Biochemist: The target is a helix-turn-helix domain protein from Chrysiogenaceae, possibly one domain of a longer chain: MSSKKSPIHPLYQYRVFRDLTQEHIAKSIGVSRAHISGIERGTHVPSKKLAQAIEQATIGVVKAEDILLFHDHYSEENSKPK

The starting design is a 65-residue minibinder: SEEEYRRYERRLAELDDDDEAAQEALVDELAGLPSATFDRLMMTNPRARRLMQRSMSRWFRAQLA

Predicted starting complex, target first:
Amino acid sequence: MSSKKSPIHPLYQYRVFRDLTQEHIAKSIGVSRAHISGIERGTHVPSKKLAQAIEQATIGVVKAEDILLFHDHYSEENSKPK
Amino acid sequence: SEEEYRRYERRLAELDDDDEAAQEALVDELAGLPSATFDRLMMTNPRARRLMQRSMSRWFRAQLA
Repeated sequence: MSSKKSPIHPLYQYRVFRDLTQEHIAKSIGVSRAHISGIERGTHVPSKKLAQAIEQATIGVVKAEDILLFHDHYSEENSKPK
Repeated sequence: SEEEYRRYERRLAELDDDDEAAQEALVDELAGLPSATFDRLMMTNPRARRLMQRSMSRWFRAQLA
């Protein structure tokens, strides 16, 4: 199990910076809070459409391409042998 | 408030693109605004939106090896 040196999900960072809840974001885009939690932890990969919906919910501040980049990076790191 | 919105609108217009410290200070101030004022600035001011986007993206990407 890796340490807490993994990159922080851009949506998580935005929420903390703005003092917003996972529930707030989930309600804004029509998904469950658990769905947002899984995305932020890297265990649930959003579709391109969902990443774009997150970008719109943050009024363009969090870019969909950075969300997808996080998940590509997460997948790459978790497939590497130690 | 309307006065606070217009104050930040002016500061954004006057922001020096080469002054990174001033840019980051403004990012921190914008993030602390009431949600209604922040959202209004993001919706109405492309420079504010671009500044926030760039700051968040830069911080995120710096975390990648």

How does it sit?

Structural biologist: The binder's fourth helix, from Arg49 to Leu64, lies across a largely hydrophobic target surface that includes Pro7, Pro10, Phe17, Val61, Leu69 and Phe70, with polar links to Glu65 and Asp66. Its third helix meets the target's Tyr14, Arg18 and Ile59. All the structures, and every verdict on whether binding rises, falls or holds, come from computation rather than measurement.

Biochemist: What happens on changing the binder's methionine 52 to isoleucine?

Structural biologist: The design ranks about the same, so the starting sequence stays. Met52, in the fourth helix, lies against the target's Phe17 and Val61. The shorter, branched isoleucine reaches only Phe17, and the binder's Gln53 loses its hydrogen bond to the backbone of target Gly60. Those losses appear tolerable.

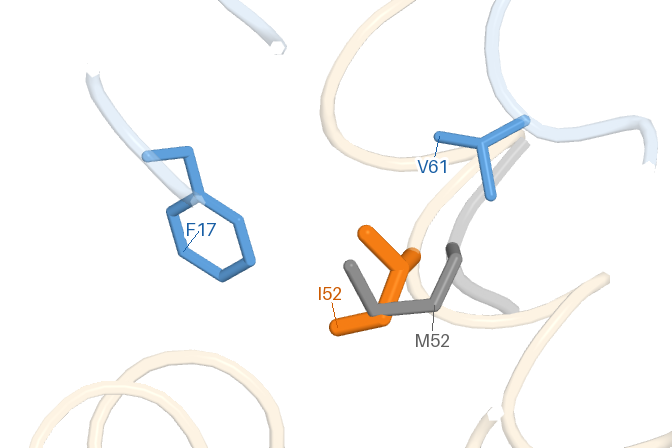
Methionine 52 to isoleucine near Phe17 and Val61, with the old side chain gray, the new one orange and target residues blue. These views use one predicted model apiece and draw its polar contacts as dashes; the description keeps to bonds found in a majority of the models.

Biochemist: And alanine 31 to glycine, in the second helix?

Structural biologist: That is a predicted gain, and it becomes the best design so far. Ala31 rests on the target's Phe17 and makes a backbone hydrogen bond to Arg18, whereas glycine only grazes Phe17. The binder's Trp59 picks up target Ile8. Glycine may let the binder settle differently, but the contacts offer no clear explanation.

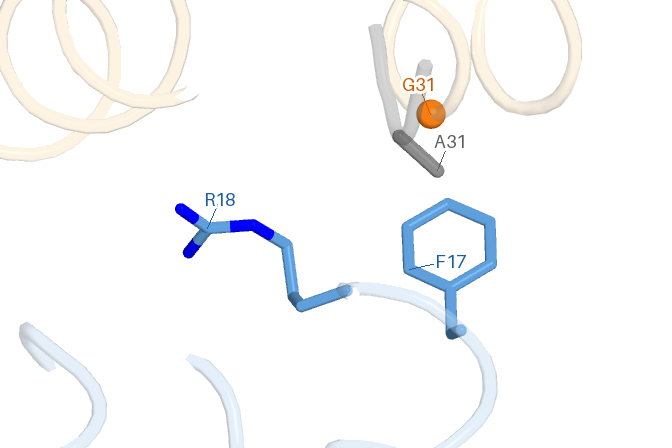
Alanine 31 to glycine, with the target's Phe17 and Arg18.

Biochemist: What about leucine 64 to glutamate?

Structural biologist: The modelled interface deteriorates. Leu64, at the end of the fourth helix, nestles against the target's Pro7, Leu69 and His73, while glutamate finds no lasting partner. A charged group probably suits this mostly nonpolar patch poorly, so leucine stays.

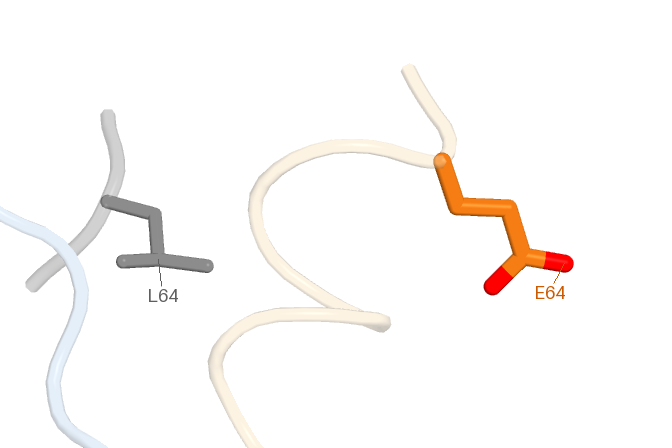
Leucine 64 to glutamate, with the old binder laid onto the new pose and no target residue close enough to draw.

Biochemist: Aspartate 39 to glutamate, in the third helix?

Structural biologist: Predicted binding is essentially unchanged, and aspartate is kept. In the best design so far, Asp39 forms a salt bridge with the target's Arg18 and touches Ile59. Glutamate retains only Ile59, but Arg18 now hydrogen-bonds to the backbone of binder Gly31 and Leu33, which may compensate.

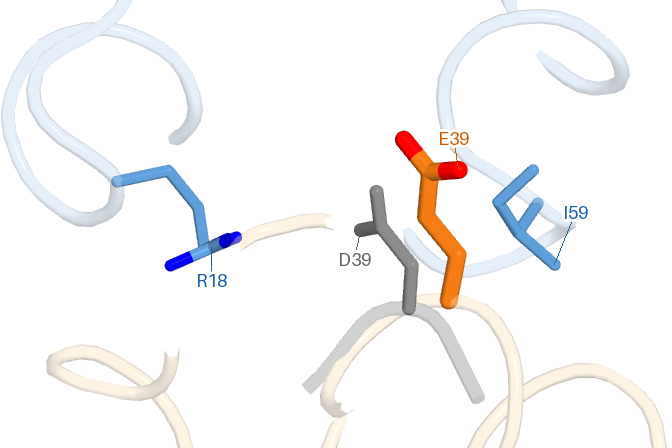
Aspartate 39 to glutamate, with the target's Arg18 and Ile59.

Biochemist: How does methionine 42 to histidine fare?

Structural biologist: It ranks lower and is dropped. From the third helix, Met42 covers the target's Ile59 and Val61, while histidine just brushes Val61. A rigid, polar ring seems a poor substitute for a flexible hydrocarbon-rich chain against these aliphatic residues.

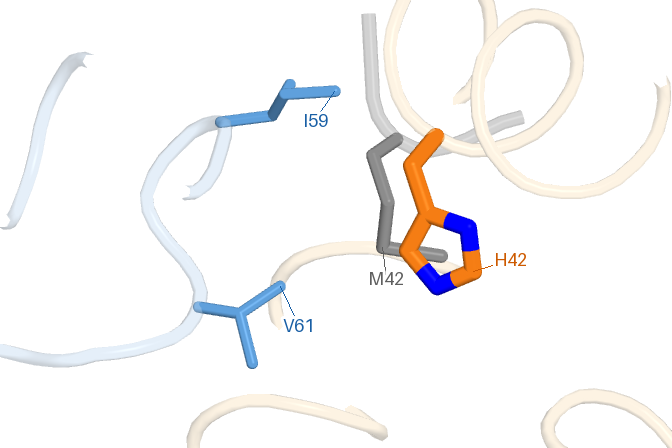
Methionine 42 to histidine, with the target's Ile59 and Val61.

Biochemist: Suppose we change methionine 52 to phenylalanine.

Structural biologist: That is predicted to impair binding, so methionine remains. The ring still meets the target's Phe17 and Val61, but the binder's Phe38 comes away from Phe17 and its Gln53 no longer rests on target Gly60. Since isoleucine is tolerated here, the ring's bulk may be disturbing its neighbours.

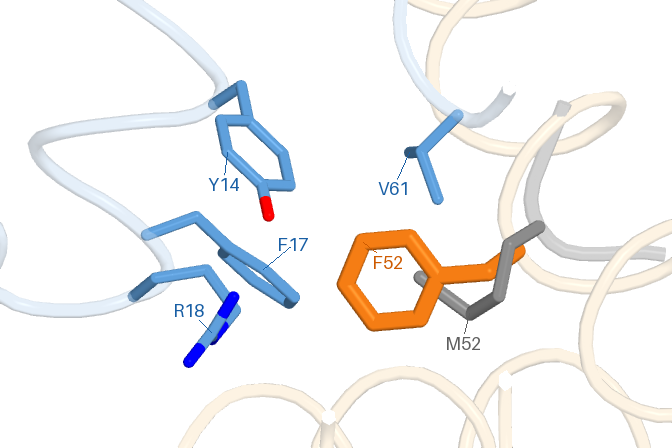
Methionine 52 to phenylalanine, with the target's Tyr14, Phe17, Arg18 and Val61.

Biochemist: And tryptophan 59 to arginine, in the fourth helix?

Structural biologist: This design ranks higher and takes over as the best so far. Trp59 leans on the target's Ile8 and Gln13, whereas arginine only skims Gln13 and Phe17. The binder's Met56 gains target Val61, though its Phe38 leaves Phe17. Removing the large ring might let the helix seat better, but arginine makes no strong contact that would account for the result.

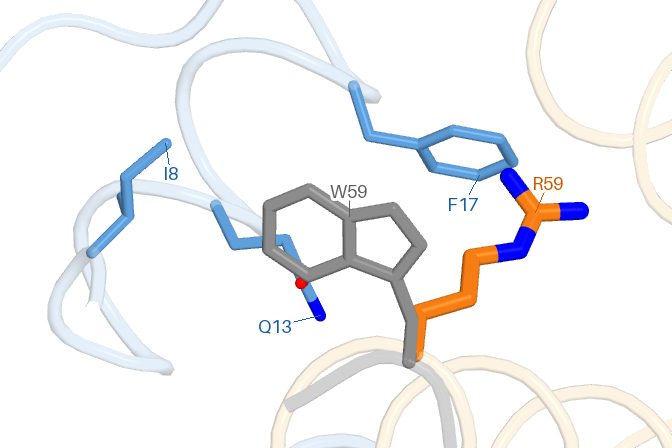
Tryptophan 59 to arginine, with the target's Ile8, Gln13 and Phe17.

Biochemist: What does leucine 64 to arginine do?

Structural biologist: It is expected to reduce affinity and is not kept. Arginine's long chain still lies on the target's Leu69 and His73, and it adds a hydrogen bond to His73. But the Pro7 contact goes, and the binder's Phe60 slips off Leu69. The new bond apparently cannot make up for leucine's fit.

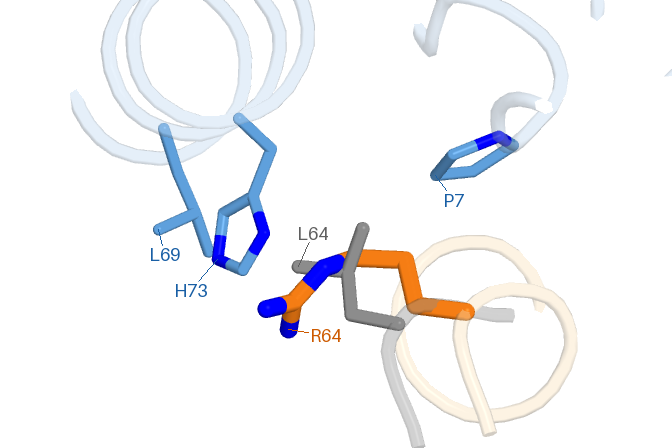
Leucine 64 to arginine, with the target's Pro7, Leu69 and His73.

Biochemist: Serine 57 to isoleucine?

Structural biologist: A large predicted loss, so serine stays. Ser57, in the fourth helix, hydrogen-bonds to the target's Asp66. Isoleucine cannot do that and leans on target Lys63 instead, while the binder's Phe60 loses Leu69. The likely cost is twofold: a carboxylate deprived of a partner, and a branched side chain where a small one fits.

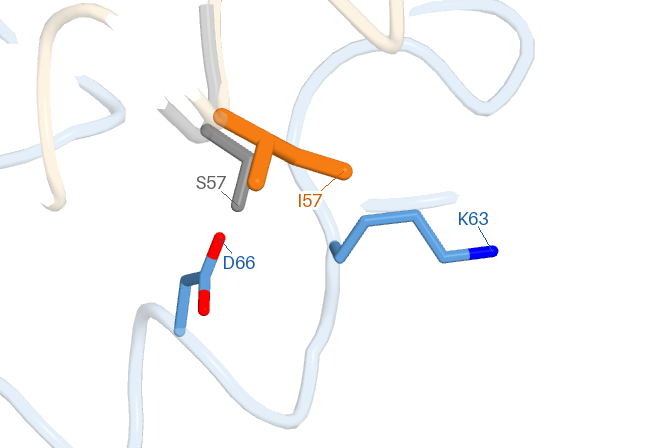
Serine 57 to isoleucine, with the target's Lys63 and Asp66.

Biochemist: What about methionine 42 to leucine?

Structural biologist: The modelled interface holds level, and methionine is retained. Leucine covers the same target residues, Ile59 and Val61, while the binder's Phe38 trades target Tyr14 for Phe17. A nonpolar side chain of similar size seems to serve equally well.

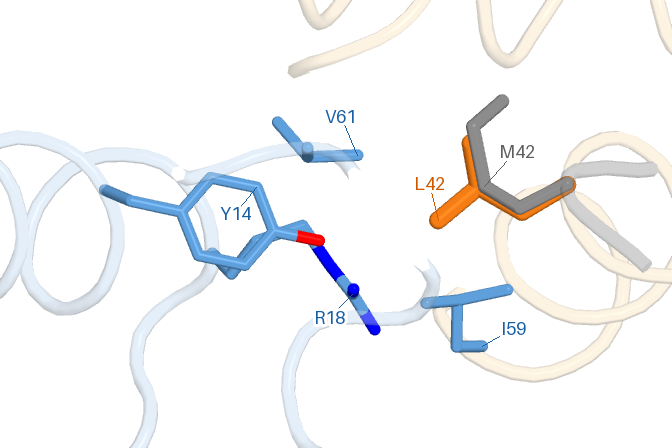
Methionine 42 to leucine, with the target's Tyr14, Arg18, Ile59 and Val61.

Biochemist: Now a set of changes together: glutamate 4 to leucine, aspartate 18 to glycine, glycine 32 to arginine and methionine 43 to arginine.

Structural biologist: The set is predicted to improve binding, and all of it carries forward as the best design so far. Binder positions 4, 18 and 32, in the first helix, a loop and the second helix, have no persistent target contact before or after. In the third helix, Arg43 lies on the target's Ile59 just as methionine does. The binder becomes more positively charged, which could matter, but the contacts don't explain the gain and no single change can be credited.

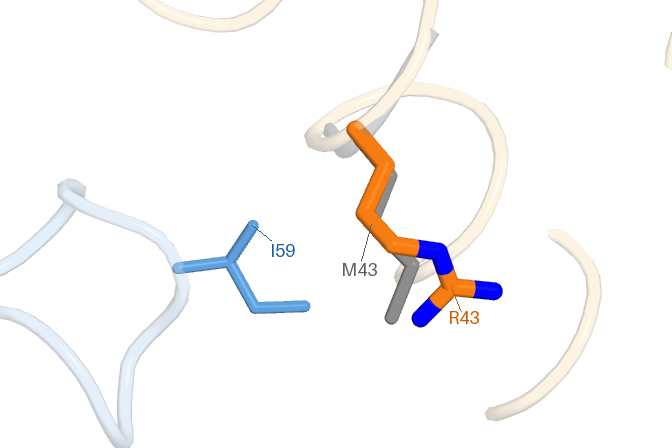
Methionine 43 to arginine, with the target's Ile59.

Biochemist: And leucine 64 to glutamine?

Structural biologist: It ranks lower, leaving leucine in place. Glutamine touches and hydrogen-bonds to the target's His73 but gives up Pro7 and Leu69. As with glutamate and arginine, a polar tip seems unable to replace leucine's hydrophobic coverage.

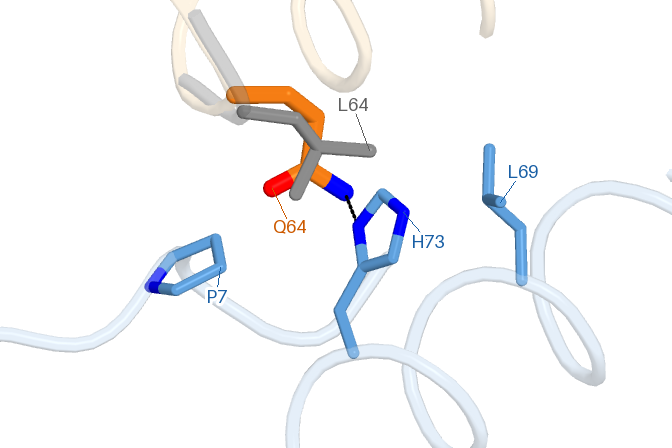
Leucine 64 to glutamine, with the target's Pro7, Leu69 and His73.

Biochemist: How about phenylalanine 60 to leucine?

Structural biologist: Predicted affinity falls, and the change is discarded. Phe60, in the fourth helix, spans the target's Pro10, Asp66, Leu69 and Phe70; leucine misses Leu69. The binder's Met56 also shifts from target Phe17 toward Pro10 and Tyr14, losing its backbone hydrogen bond to Gln13. The full ring is probably needed to fill this space.

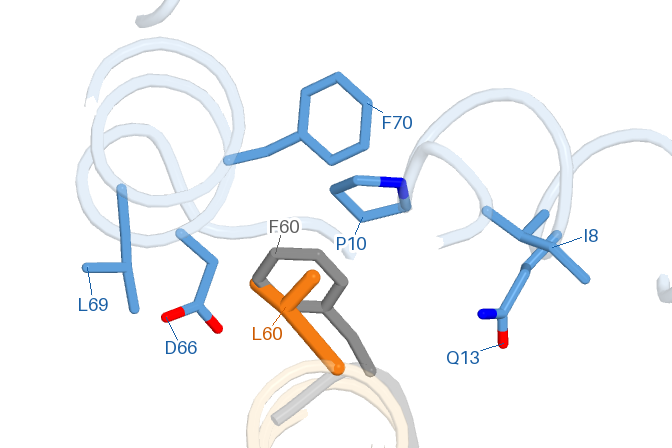
Phenylalanine 60 to leucine, with the target's Ile8, Pro10, Gln13, Asp66, Leu69 and Phe70.

Biochemist: What if we combine glycine 31 to alanine, aspartate 39 to leucine, glutamine 53 to arginine and glutamine 63 to arginine?

Structural biologist: The modelled interface deteriorates, and none is adopted. Ala31 regains the target's Phe17, and Arg53 adds a salt bridge to target Glu55 while keeping the hydrogen bond to Gly60. However, Leu39 forfeits the salt bridge to target Arg18, and Arg63 loses target Pro7 and the hydrogen bond to Ile8's backbone. The binder's Arg61 also ends up near the like-charged target Lys63. The blame cannot be pinned on one change.

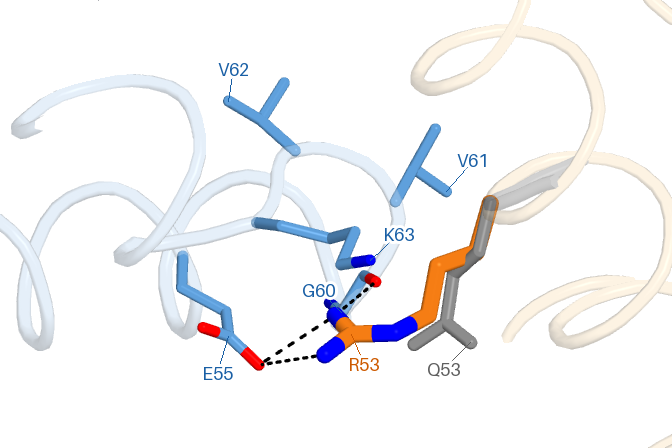
Glutamine 53 to arginine, with the target's Glu55, Gly60, Val61, Val62 and Lys63.

Biochemist: And glycine 31 to alanine with methionine 52 to glutamate, glutamine 53 to methionine and arginine 59 to tyrosine?

Structural biologist: This design ranks far lower and is set aside. Ala31 touches the target's Phe17 and Tyr59 its Gln13. Glu52 loses Phe17 and puts a charge beside target Val61, while Met53 cannot hydrogen-bond to target Gly60. The binder's Val27 also leaves Phe17. Charge on a hydrophobic patch and the missing bond are plausible causes, though neither is tested alone.

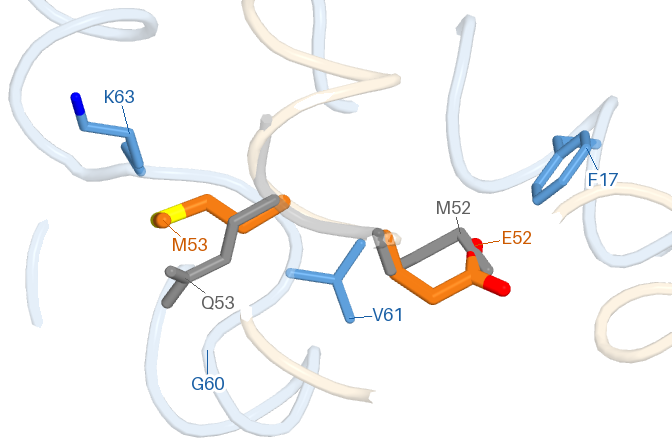
Glutamine 53 to methionine and methionine 52 to glutamate, with the target's Phe17, Gly60, Val61 and Lys63.

Biochemist: Methionine 42 to phenylalanine?

Structural biologist: It brings a predicted loss, so methionine stays. The ring keeps the target's Val61 but leaves Ile59 for Tyr14 and Arg18, and the binder's Ser35 loses its hydrogen bond to Arg18. Taken with histidine and leucine, this suggests that the site prefers an aliphatic chain reaching both Ile59 and Val61.

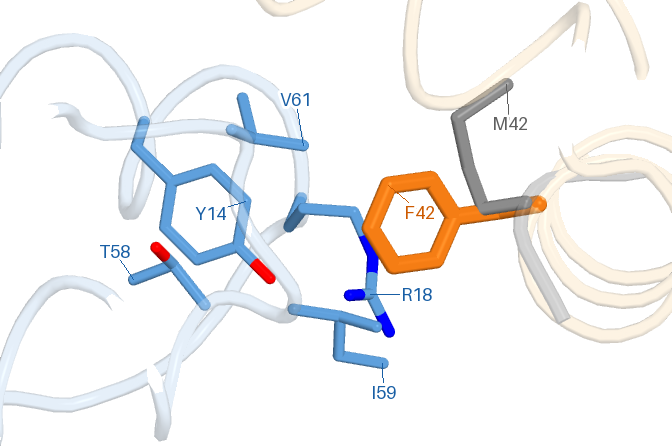
Methionine 42 to phenylalanine, with the old binder laid onto the new pose and the target's Tyr14, Arg18, Thr58, Ile59 and Val61.

Biochemist: What about aspartate 39 to threonine?

Structural biologist: The ranking hardly moves, and aspartate remains. Threonine keeps the target's Ile59 but loses the salt bridge to Arg18. As with glutamate, Arg18 bonds to the backbone of binder Gly31 and Leu33 instead, so the bridge looks replaceable.

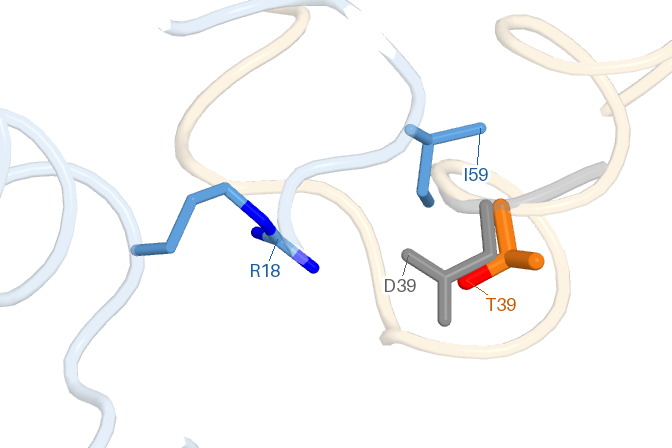
Aspartate 39 to threonine, with the target's Arg18 and Ile59.

Biochemist: Which design comes out best overall?

Structural biologist: The one carrying alanine 31 to glycine, tryptophan 59 to arginine, glutamate 4 to leucine, aspartate 18 to glycine, glycine 32 to arginine and methionine 43 to arginine. It ranks far higher than the start, with a confidently predicted interface.

Its sequence is: SEELYRRYERRLAELDDGDEAAQEALVDELGRLPSATFDRLMRTNPRARRLMQRSMSRRFRAQLA

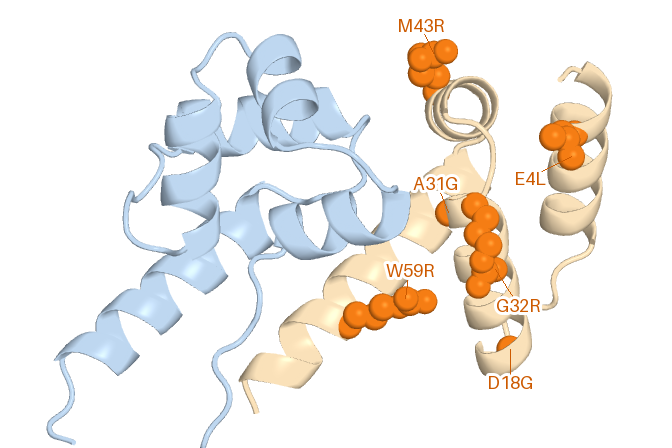
The whole final complex, with the target pale blue, the binder pale orange and side chains that differ from the start as orange spheres.

Biochemist: So what does this target want from a binder?

Structural biologist: The predictions favor a well-fitted fourth helix, with an aromatic ring at binder position 60 against the target's Pro10, Leu69 and Phe70, leucine at 64 over Pro7, Leu69 and His73, and a small hydrogen-bonding serine at 57 facing Asp66. They favor medium-sized aliphatic chains at 42 and 52 for the target's Ile59, Val61 and Phe17.

The binder's Phe38, Gln53, Met56, Arg61 and Gln63 also carry the modelled interface, though none is varied alone. Position 39 tolerates glutamate or threonine, while glycine at 31 and arginine at 59 are preferred despite touching the target less. The predictions argue against rings at 42 or 52, a smaller side chain at 60, polar or charged residues at 64, and hydrophobic bulk at 57.